# A minibinder against Simiduia isochorismatase hydrolase

Target, isochorismatase hydrolase from Simiduia: MAVNWIQAALVIIDVQKAIDADYWHKQGARNNPEAEQVIARLLEYWRSRHWPIVHVRHSSHSPESAYHARSPGFAFKLKVQTGVKELVVTKRENSGFVNTSLHAELKQLRCDKLVICGVTTNHSVDATVRHARALGYAVRLVTDGCAAFPLALPSGDMVSAQQVHDIFCANLACEYAELVTSDQLMA

Starting binder, 64 residues: MDLDRNDPNSNYYIEPDPDDPFIQLMRDAYEAVGGTDPDELRRLLLAYDDQSTDEGYRAIRALR

In silico complex, binder last:
């Protein structure tokens, strides 16, 4: 139950058209293909309660990246499109806190609890969760609202998308975040 | 269940930015096959939201 998490900020990481670019699924399909639908339901839940919502978007330094600001990939996916009164934070590094207004914005809102979701579990989500905890935020990571892709080990062996996701969630659960599902949050 | 996202009078209705490069690209595809209905375009954009930009573009162009 989310009884003590009233007015927690929903922080949505990098859910842009770019995540569907061929670059990302070269090594196979991601896990949690319904993650954006889960995030859309979380948005509806948060909006109905007027709780804070922050959309973090990635602006790649690489001009050939689908995440570059001039790419069509930079657009937020329509399922998770921003509302008029919702915060948008643009980052260029993996952590949503690095060289952004995110921490200052959350402090102005008096938010000390974050519910984090988005893509990918092992890149920007991981970096942002760890950074949030280091800054003193309590964090819930929405496991069915995150996704990862398969990853090659230095040996050349492939780790499946689900295994990548599970391992990074397990590591974050040790010291950085409480793992939750969207159903547990909205129960 | 986002029942209010397609209702222009809803607080949850989100009008796509017409200057967005993604929106311009998809509108161009729709117009190229004779499309004129903004509500149909919006439904198509939502239907292909989980497809890559290239896949969505090709799908719209295939509507003839």
């Amino acid at each position: 139950m989310a009884v003590n998490w009233i007015q927690a900020a929903l922080v949505i990481i990098d859910v842009q058209k770019a995540i569907d670019a061929d670059y990302w699924h070269k090594q196979g399909a991601r896990n949690n293909p319904e993650a954006e639908q889960v995030i859309a339901r979380l948005l509806e839940y948060w909006r109905s309660r007027h709780w804070p919502i922050v959309h973090v978007r990635h602006s790649s330094h690489s001009p050939e990246s689908a995440y570059h600001a001039r790419s069509p990939g930079f657009a937020f996916k329509l399922k998770v499109q921003t509302g008029v009164k919702e915060l948008v934070v643009t980052k260029r590094e993996n952590s949503g806190f690095v060289n952004t207004s995110l921490h200052a914005e959350l402090k102005q809102l008096r938010c000390d609890k974050l519910v984090i979701c988005g893509v990918t579990t092992n890149h920007s989500v991981d970096a942002t969760v760890r950074h949030a905890r280091a800054l003193g935020y309590a964090v819930r990571l929405v496991t069915d609202g995150c996704a990862a892709f398969p990853l090659a080990l230095p040996s050349g062996d492939m780790v499946s998308a689900q295994q990548v996701h599970d391992i990074f969630c397990a590591n974050l659960a040790c010291e950085y975040a409480e793992l939750v599902t969207s159903d547990q949050l909205m129960a | 269940m986002d029942l209010d996202r397609n209702d222009p009078n809803s607080n949850y209705y989100i009008e796509p930015d017409p200057d967005d490069p993604f929106i311009q690209l998809m509108r161009d595809a729709y117009e190229a096959v004779g499309g004129t209905d903004p509500d149909e375009l919006r439904r198509l954009l939502l239907a292909y939201d989980d497809q890559s930009t290239d896949e969505g573009y090709r799908a719209i162009r295939a509507l003839r």

The target site centered on a loop where hydrophobic Leu78 lay between Lys77 and Lys79. Around it were Lys17, Pro72, Ala75 and the stretch from Glu36 to Arg47. The binder met this surface with its N-terminal loop, three helices and the loop joining helices 2 and 3.

All structures and binding outcomes here were computed, not measured. Each mutant carried edits to the binder and was compared with its parent, the best design so far.

## The N-terminal loop and its partners across the site

The first mutant was p.Ile14Met + p.Phe22Val. Loop residue Ile14 had rested on target Gln81, and Phe22, in helix 1, on target Lys17, Pro72 and Ala75. As a result of these edits, predicted affinity decreased. No reliable pose emerged, and valine was probably too small to replace the ring.

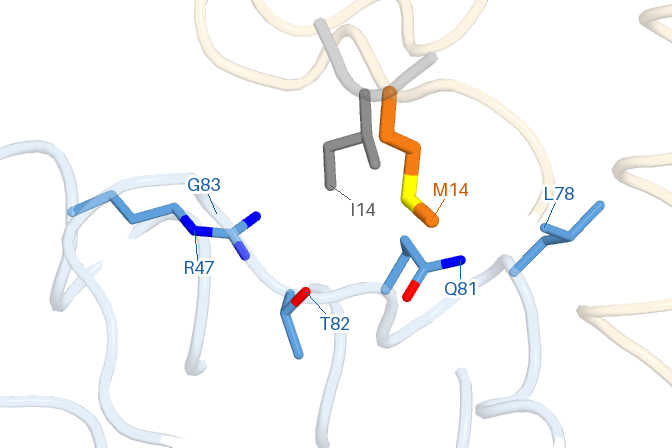
The p.Ile14Met site, with the old side chain gray, the new one orange, and target residues including Leu78 and Gln81 blue. Dashes in these pictures mark polar contacts in a single prediction; some don't hold up in repeat predictions, and the text doesn't count them.

In p.Arg5Val + p.Asp49Ile, both original loop residues had hydrogen-bonded to the backbone of target Lys79, and Asp49 also to that of Leu78. Modelled engagement of the target waned, leaving the binder's placement uncertain. Isoleucine's side chain cannot accept hydrogen bonds, a plausible cost.

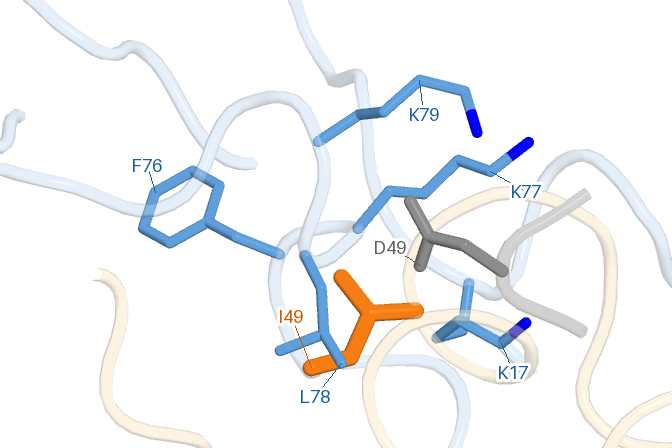
The p.Asp49Ile edit beside target Lys17, Lys77, Leu78 and Lys79.

The pair p.Arg5Thr + p.Pro21Ser replaced the same arginine and a helix 1 proline that grazed target Arg70 and Pro72. It left predicted binding about unchanged, and the parent stayed. In a shifted pose, Thr5 had no stable contact, Ser21 remained peripheral, and binder Asp49 gained a salt bridge to target Lys79. The arginine thus appeared dispensable.

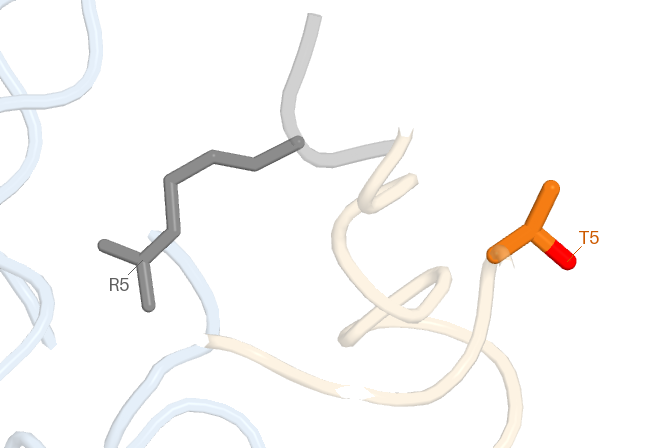
The p.Arg5Thr edit, with no target residue near enough to draw.

Next came p.Tyr12Trp + p.Ile14Asn + p.Gln51His + p.Thr53Gln, whose original residues had touched target Arg47, Gln81, Lys17 and Pro72, respectively. As a result, computed affinity decreased. With no dependable pose, the contacts could not single out a cause.

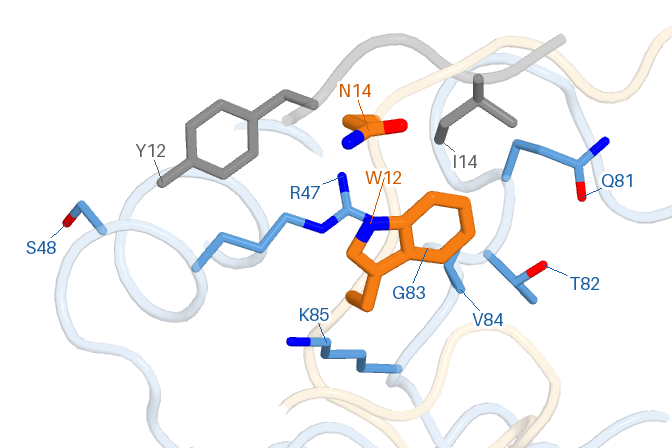
The p.Tyr12Trp and p.Ile14Asn edits near target Arg47 and Gln81.

## Around the target's Lys77–Lys79 loop

The mutant p.Met1Tyr + p.Asp2Lys + p.Asp20His + p.Asp49Tyr changed three loop residues with little or no target contact, along with the aspartate bonded to the target loop's backbone. Predicted engagement waned, and no clear pose formed. A bulky ring probably fitted poorly where the small carboxylate had sat, though the other edits may have contributed.

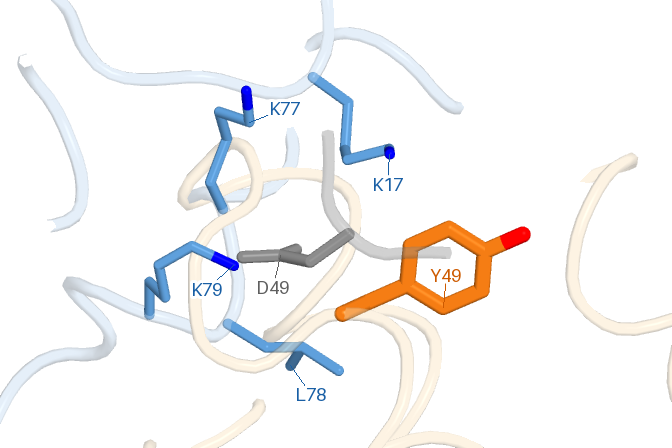
The p.Asp49Tyr edit among target Lys17, Lys77, Leu78 and Lys79.

Before p.Leu45Gly + p.Asp50Asn, Leu45 in helix 2 had leaned on target Leu78, and Asp50 had formed salt bridges with target Lys77 and Lys79. The edits weakened predicted binding and left the pose unresolved. Asparagine removed the charge, while glycine removed a side chain and tends to loosen helices; either could have been responsible.

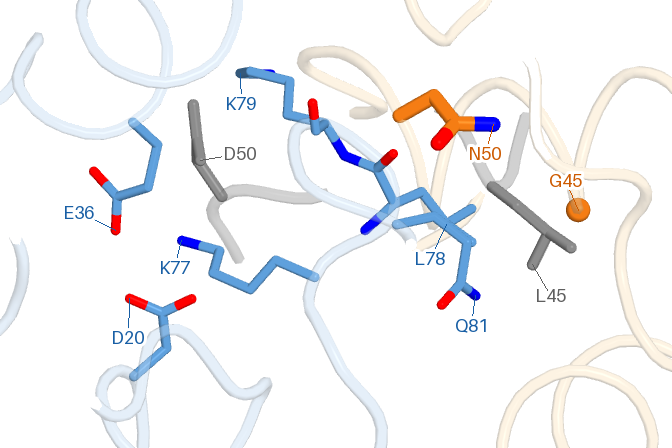
The p.Leu45Gly and p.Asp50Asn edits around target Lys77, Leu78 and Lys79.

## Facing the target's Glu36–Arg47 stretch

In p.Arg5Ser + p.Tyr12Phe, the arginine had contacted target Lys79, and the tyrosine had lain against target Arg47, hydrogen-bonding to its backbone. With these edits, expected affinity decreased, and the binder had no trustworthy placement. Since threonine had been tolerated at position 5, suspicion fell on the missing tyrosine hydroxyl.

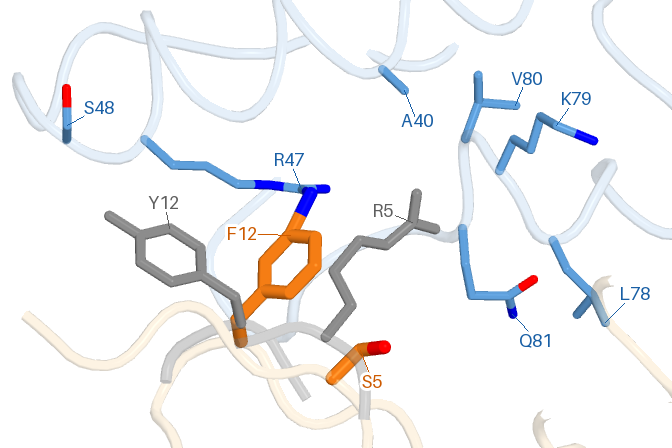
The p.Arg5Ser and p.Tyr12Phe edits with target Ala40, Arg47 and Lys79.

The pair p.Arg5Phe + p.Phe22Tyr replaced the arginine, which had also sat near the like charge of target Arg47, and the ring against target Lys17, Pro72 and Ala75. Predicted engagement intensified greatly, and this mutant became the parent.

The pose shifted, setting Phe5 against target Gln37, Ala40 and Lys79, while Tyr22 kept Lys17 and Ala75. Binder Leu3 gained target Gln37 and Arg41, binder Asn11 hydrogen-bonded to target Glu44, and binder Tyr12 left target Arg47. An uncharged ring plausibly suited the alanine methyl and neighboring aliphatic stems, although neither edit was tested alone.

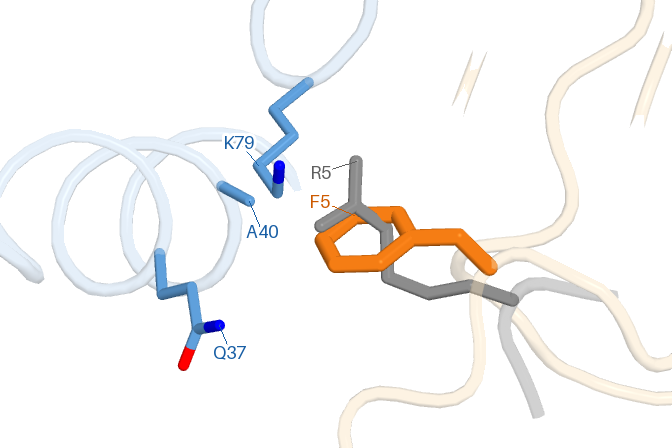
The p.Arg5Phe edit beside target Gln37, Ala40 and Lys79.

The mutant p.Tyr12Glu + p.Pro16Tyr + p.Asp50Arg + p.Gln51Arg altered two loops. Tyr12 had covered target Ala40, Arg41 and Glu44, and Pro16 had brushed target Leu78 and Gln81. Asp50 had paired with target Lys77 and Lys79, and the Gln51 backbone with target Lys17. As a result of the edits, predicted affinity fell steeply, with no convincing pose. The arginines probably repelled the lysines, and glutamate could hardly replace aromatic packing.

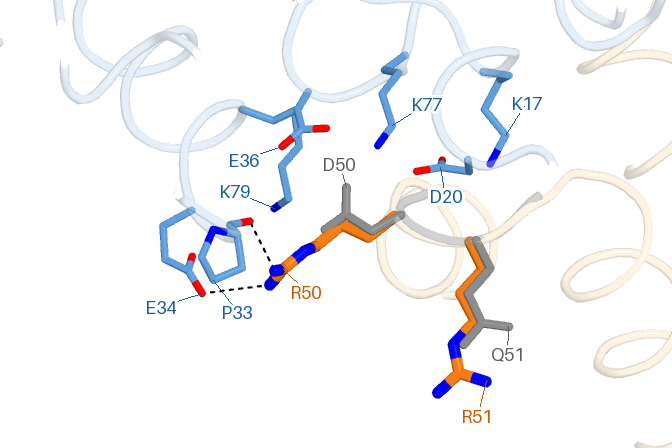
The p.Asp50Arg and p.Gln51Arg edits near target Lys17, Lys77 and Lys79.

Before p.Leu3Ala + p.Asn11Met + p.Asp17Ser, the leucine had lain on target Gln37 and Arg41, the asparagine had bonded to Glu44, and the aspartate had skimmed Gln81. Modelled engagement waned sharply. Ala3 only grazed target Glu44, and the other two new residues found no lasting partner. Lost leucine packing was a likely contributor, since alanine offers much less nonpolar surface.

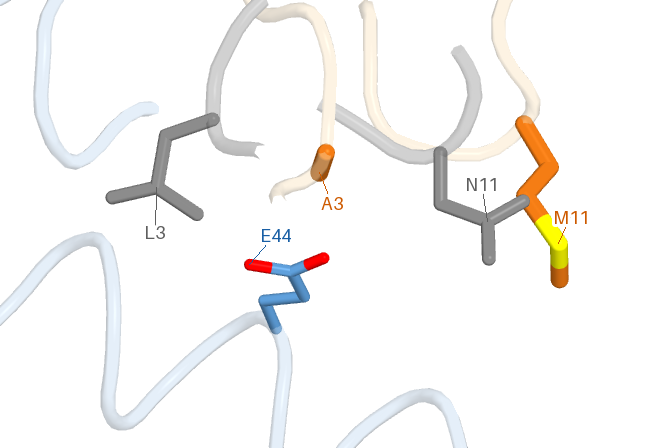
The p.Leu3Ala and p.Asn11Met edits with target Glu44.

## The binder's helices and flanking loops

In p.Glu15Lys + p.Leu45Tyr + p.Gln51Ile + p.Thr53Val, the Glu15 and Gln51 backbones had bonded to target Gln81 and Lys17, respectively. Leu45 had by now only brushed target Leu78, and Thr53, in helix 3, had rested on target Pro72. The edits strengthened predicted binding and were carried forward.

Val53 reached both target Lys17 and Pro72, Tyr45 settled against target Leu78, and Ile51 kept its backbone bond, whereas Lys15 lost its own. Exchanging threonine's hydroxyl for a methyl may have suited the proline ring and lysine stem, but its share was not isolated.

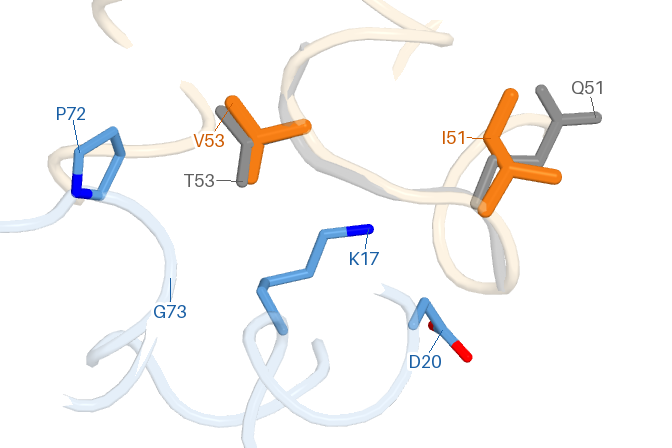
The p.Gln51Ile and p.Thr53Val edits near target Lys17, Asp20 and Pro72.

The pair p.Asp50Ser + p.Val53Glu replaced the aspartate bridging target Lys77 and Lys79 and the valine on target Lys17 and Pro72. As a result, computed affinity decreased greatly, and the pose became indeterminate. Serine could not form salt bridges, and glutamate probably brought charge onto a nonpolar contact.

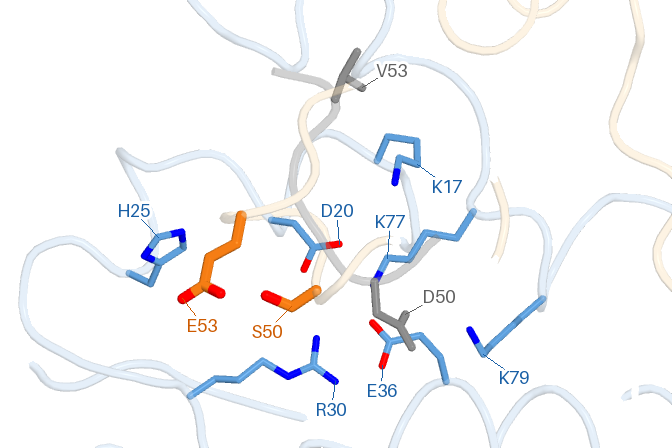
The p.Asp50Ser and p.Val53Glu edits with target Lys17, Asp20, Lys77 and Lys79.

The mutant p.Asn11Pro + p.Lys15Glu + p.Tyr45Leu removed the asparagine bonded to target Glu44 and restored two starting residues, where lysine had grazed target Gln81 and tyrosine had met Leu78. Predicted engagement intensified, making this the parent.

Pro11 lay against target Glu44, so the asparagine's hydrogen bond seemed unnecessary. Glu15 regained its backbone bond to target Gln81, Leu45 scarcely reached target Leu78, and binder Pro16 gained packing there. Binder Tyr22 traded target Leu78 for Pro72 and Ala75. Proline may have stiffened the loop, though the reversions could equally have helped.

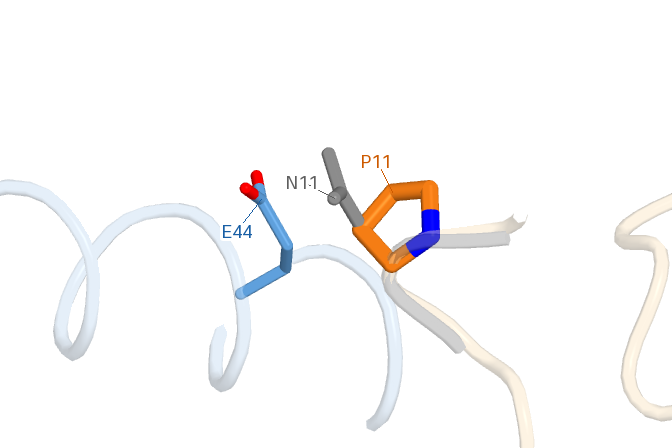
The p.Asn11Pro edit beside target Glu44.

Before p.Tyr48Asp + p.Asp49Gly, at the end of helix 2, both backbones had bonded to target Lys17. Asp49 had also held the target's Lys77–Lys79 loop through hydrogen bonds and a salt bridge. The edits greatly weakened predicted binding, leaving no credible pose. Losing that carboxylate probably mattered, and a new one next door did not appear to compensate.

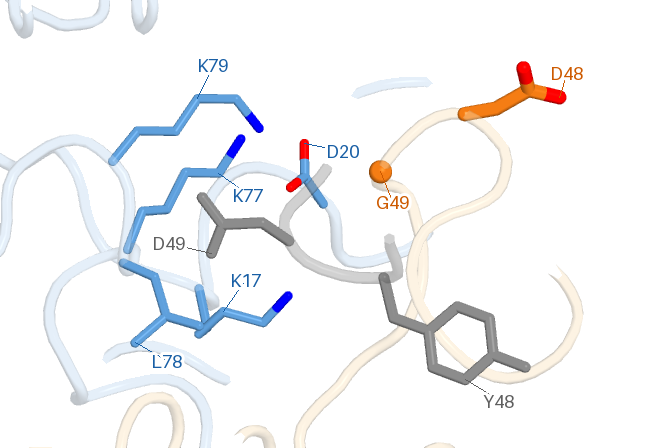
The p.Tyr48Asp and p.Asp49Gly edits among target Lys17, Lys77, Leu78 and Lys79.

In p.Tyr22Glu + p.Ile23Glu + p.Leu46Asn, the tyrosine had covered target Lys17, Pro72 and Ala75, while the isoleucine had met target Leu78 lightly and the leucine more closely. Modelled engagement waned steeply, and the binder could not be placed reliably. Polar replacements likely stripped hydrophobic packing from helices 1 and 2.

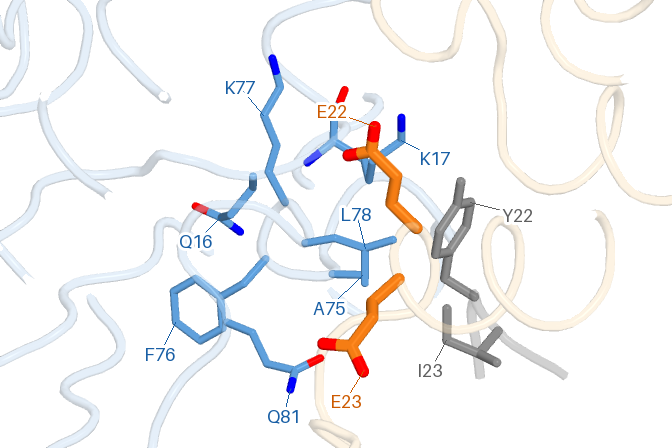
The p.Tyr22Glu and p.Ile23Glu edits near target Lys17, Ala75 and Leu78.

## The whole interface

The best design carried p.Arg5Phe + p.Asn11Pro + p.Phe22Tyr + p.Gln51Ile + p.Thr53Val and was predicted to bind far better than the start, with a confidently modelled interface.

Its sequence: MDLDFNDPNSPYYIEPDPDDPYIQLMRDAYEAVGGTDPDELRRLLLAYDDISVDEGYRAIRALR

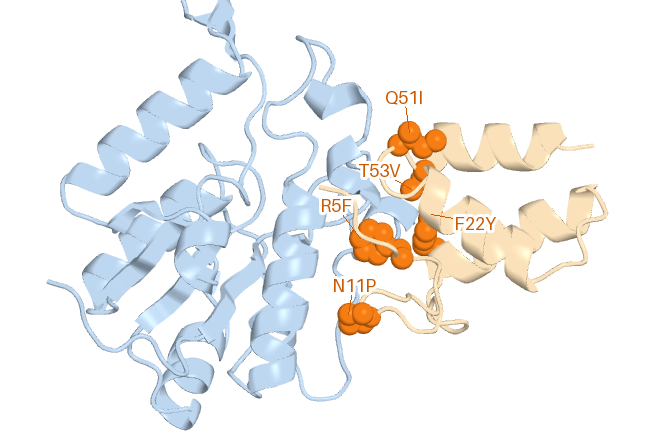
The final complex, with the target pale blue, the binder pale orange and side chains differing from the start as orange spheres.

Although edits always came in groups, the predictions favored a consistent pattern. Aspartates at binder positions 49 and 50 complemented the target's Lys77–Lys79 loop, while the backbones at 48, 49 and 51 bonded to target Lys17. Binder Leu3, Phe5, Pro11 and Tyr12 supplied nonpolar and aromatic packing along the target's Gln37–Glu44 helix. An aromatic ring at 22 and valine at 53 covered target Lys17 and Pro72, and binder Ile14, Pro16 and Leu46 surrounded target Leu78.

The predictions disfavored combinations that replaced either aspartate, shortened Leu3, exchanged Tyr12, or put small or charged side chains in place of the ring at 22. Glutamine or glutamate at 53 and asparagine at 46 likewise appeared only in mutants expected to bind more weakly.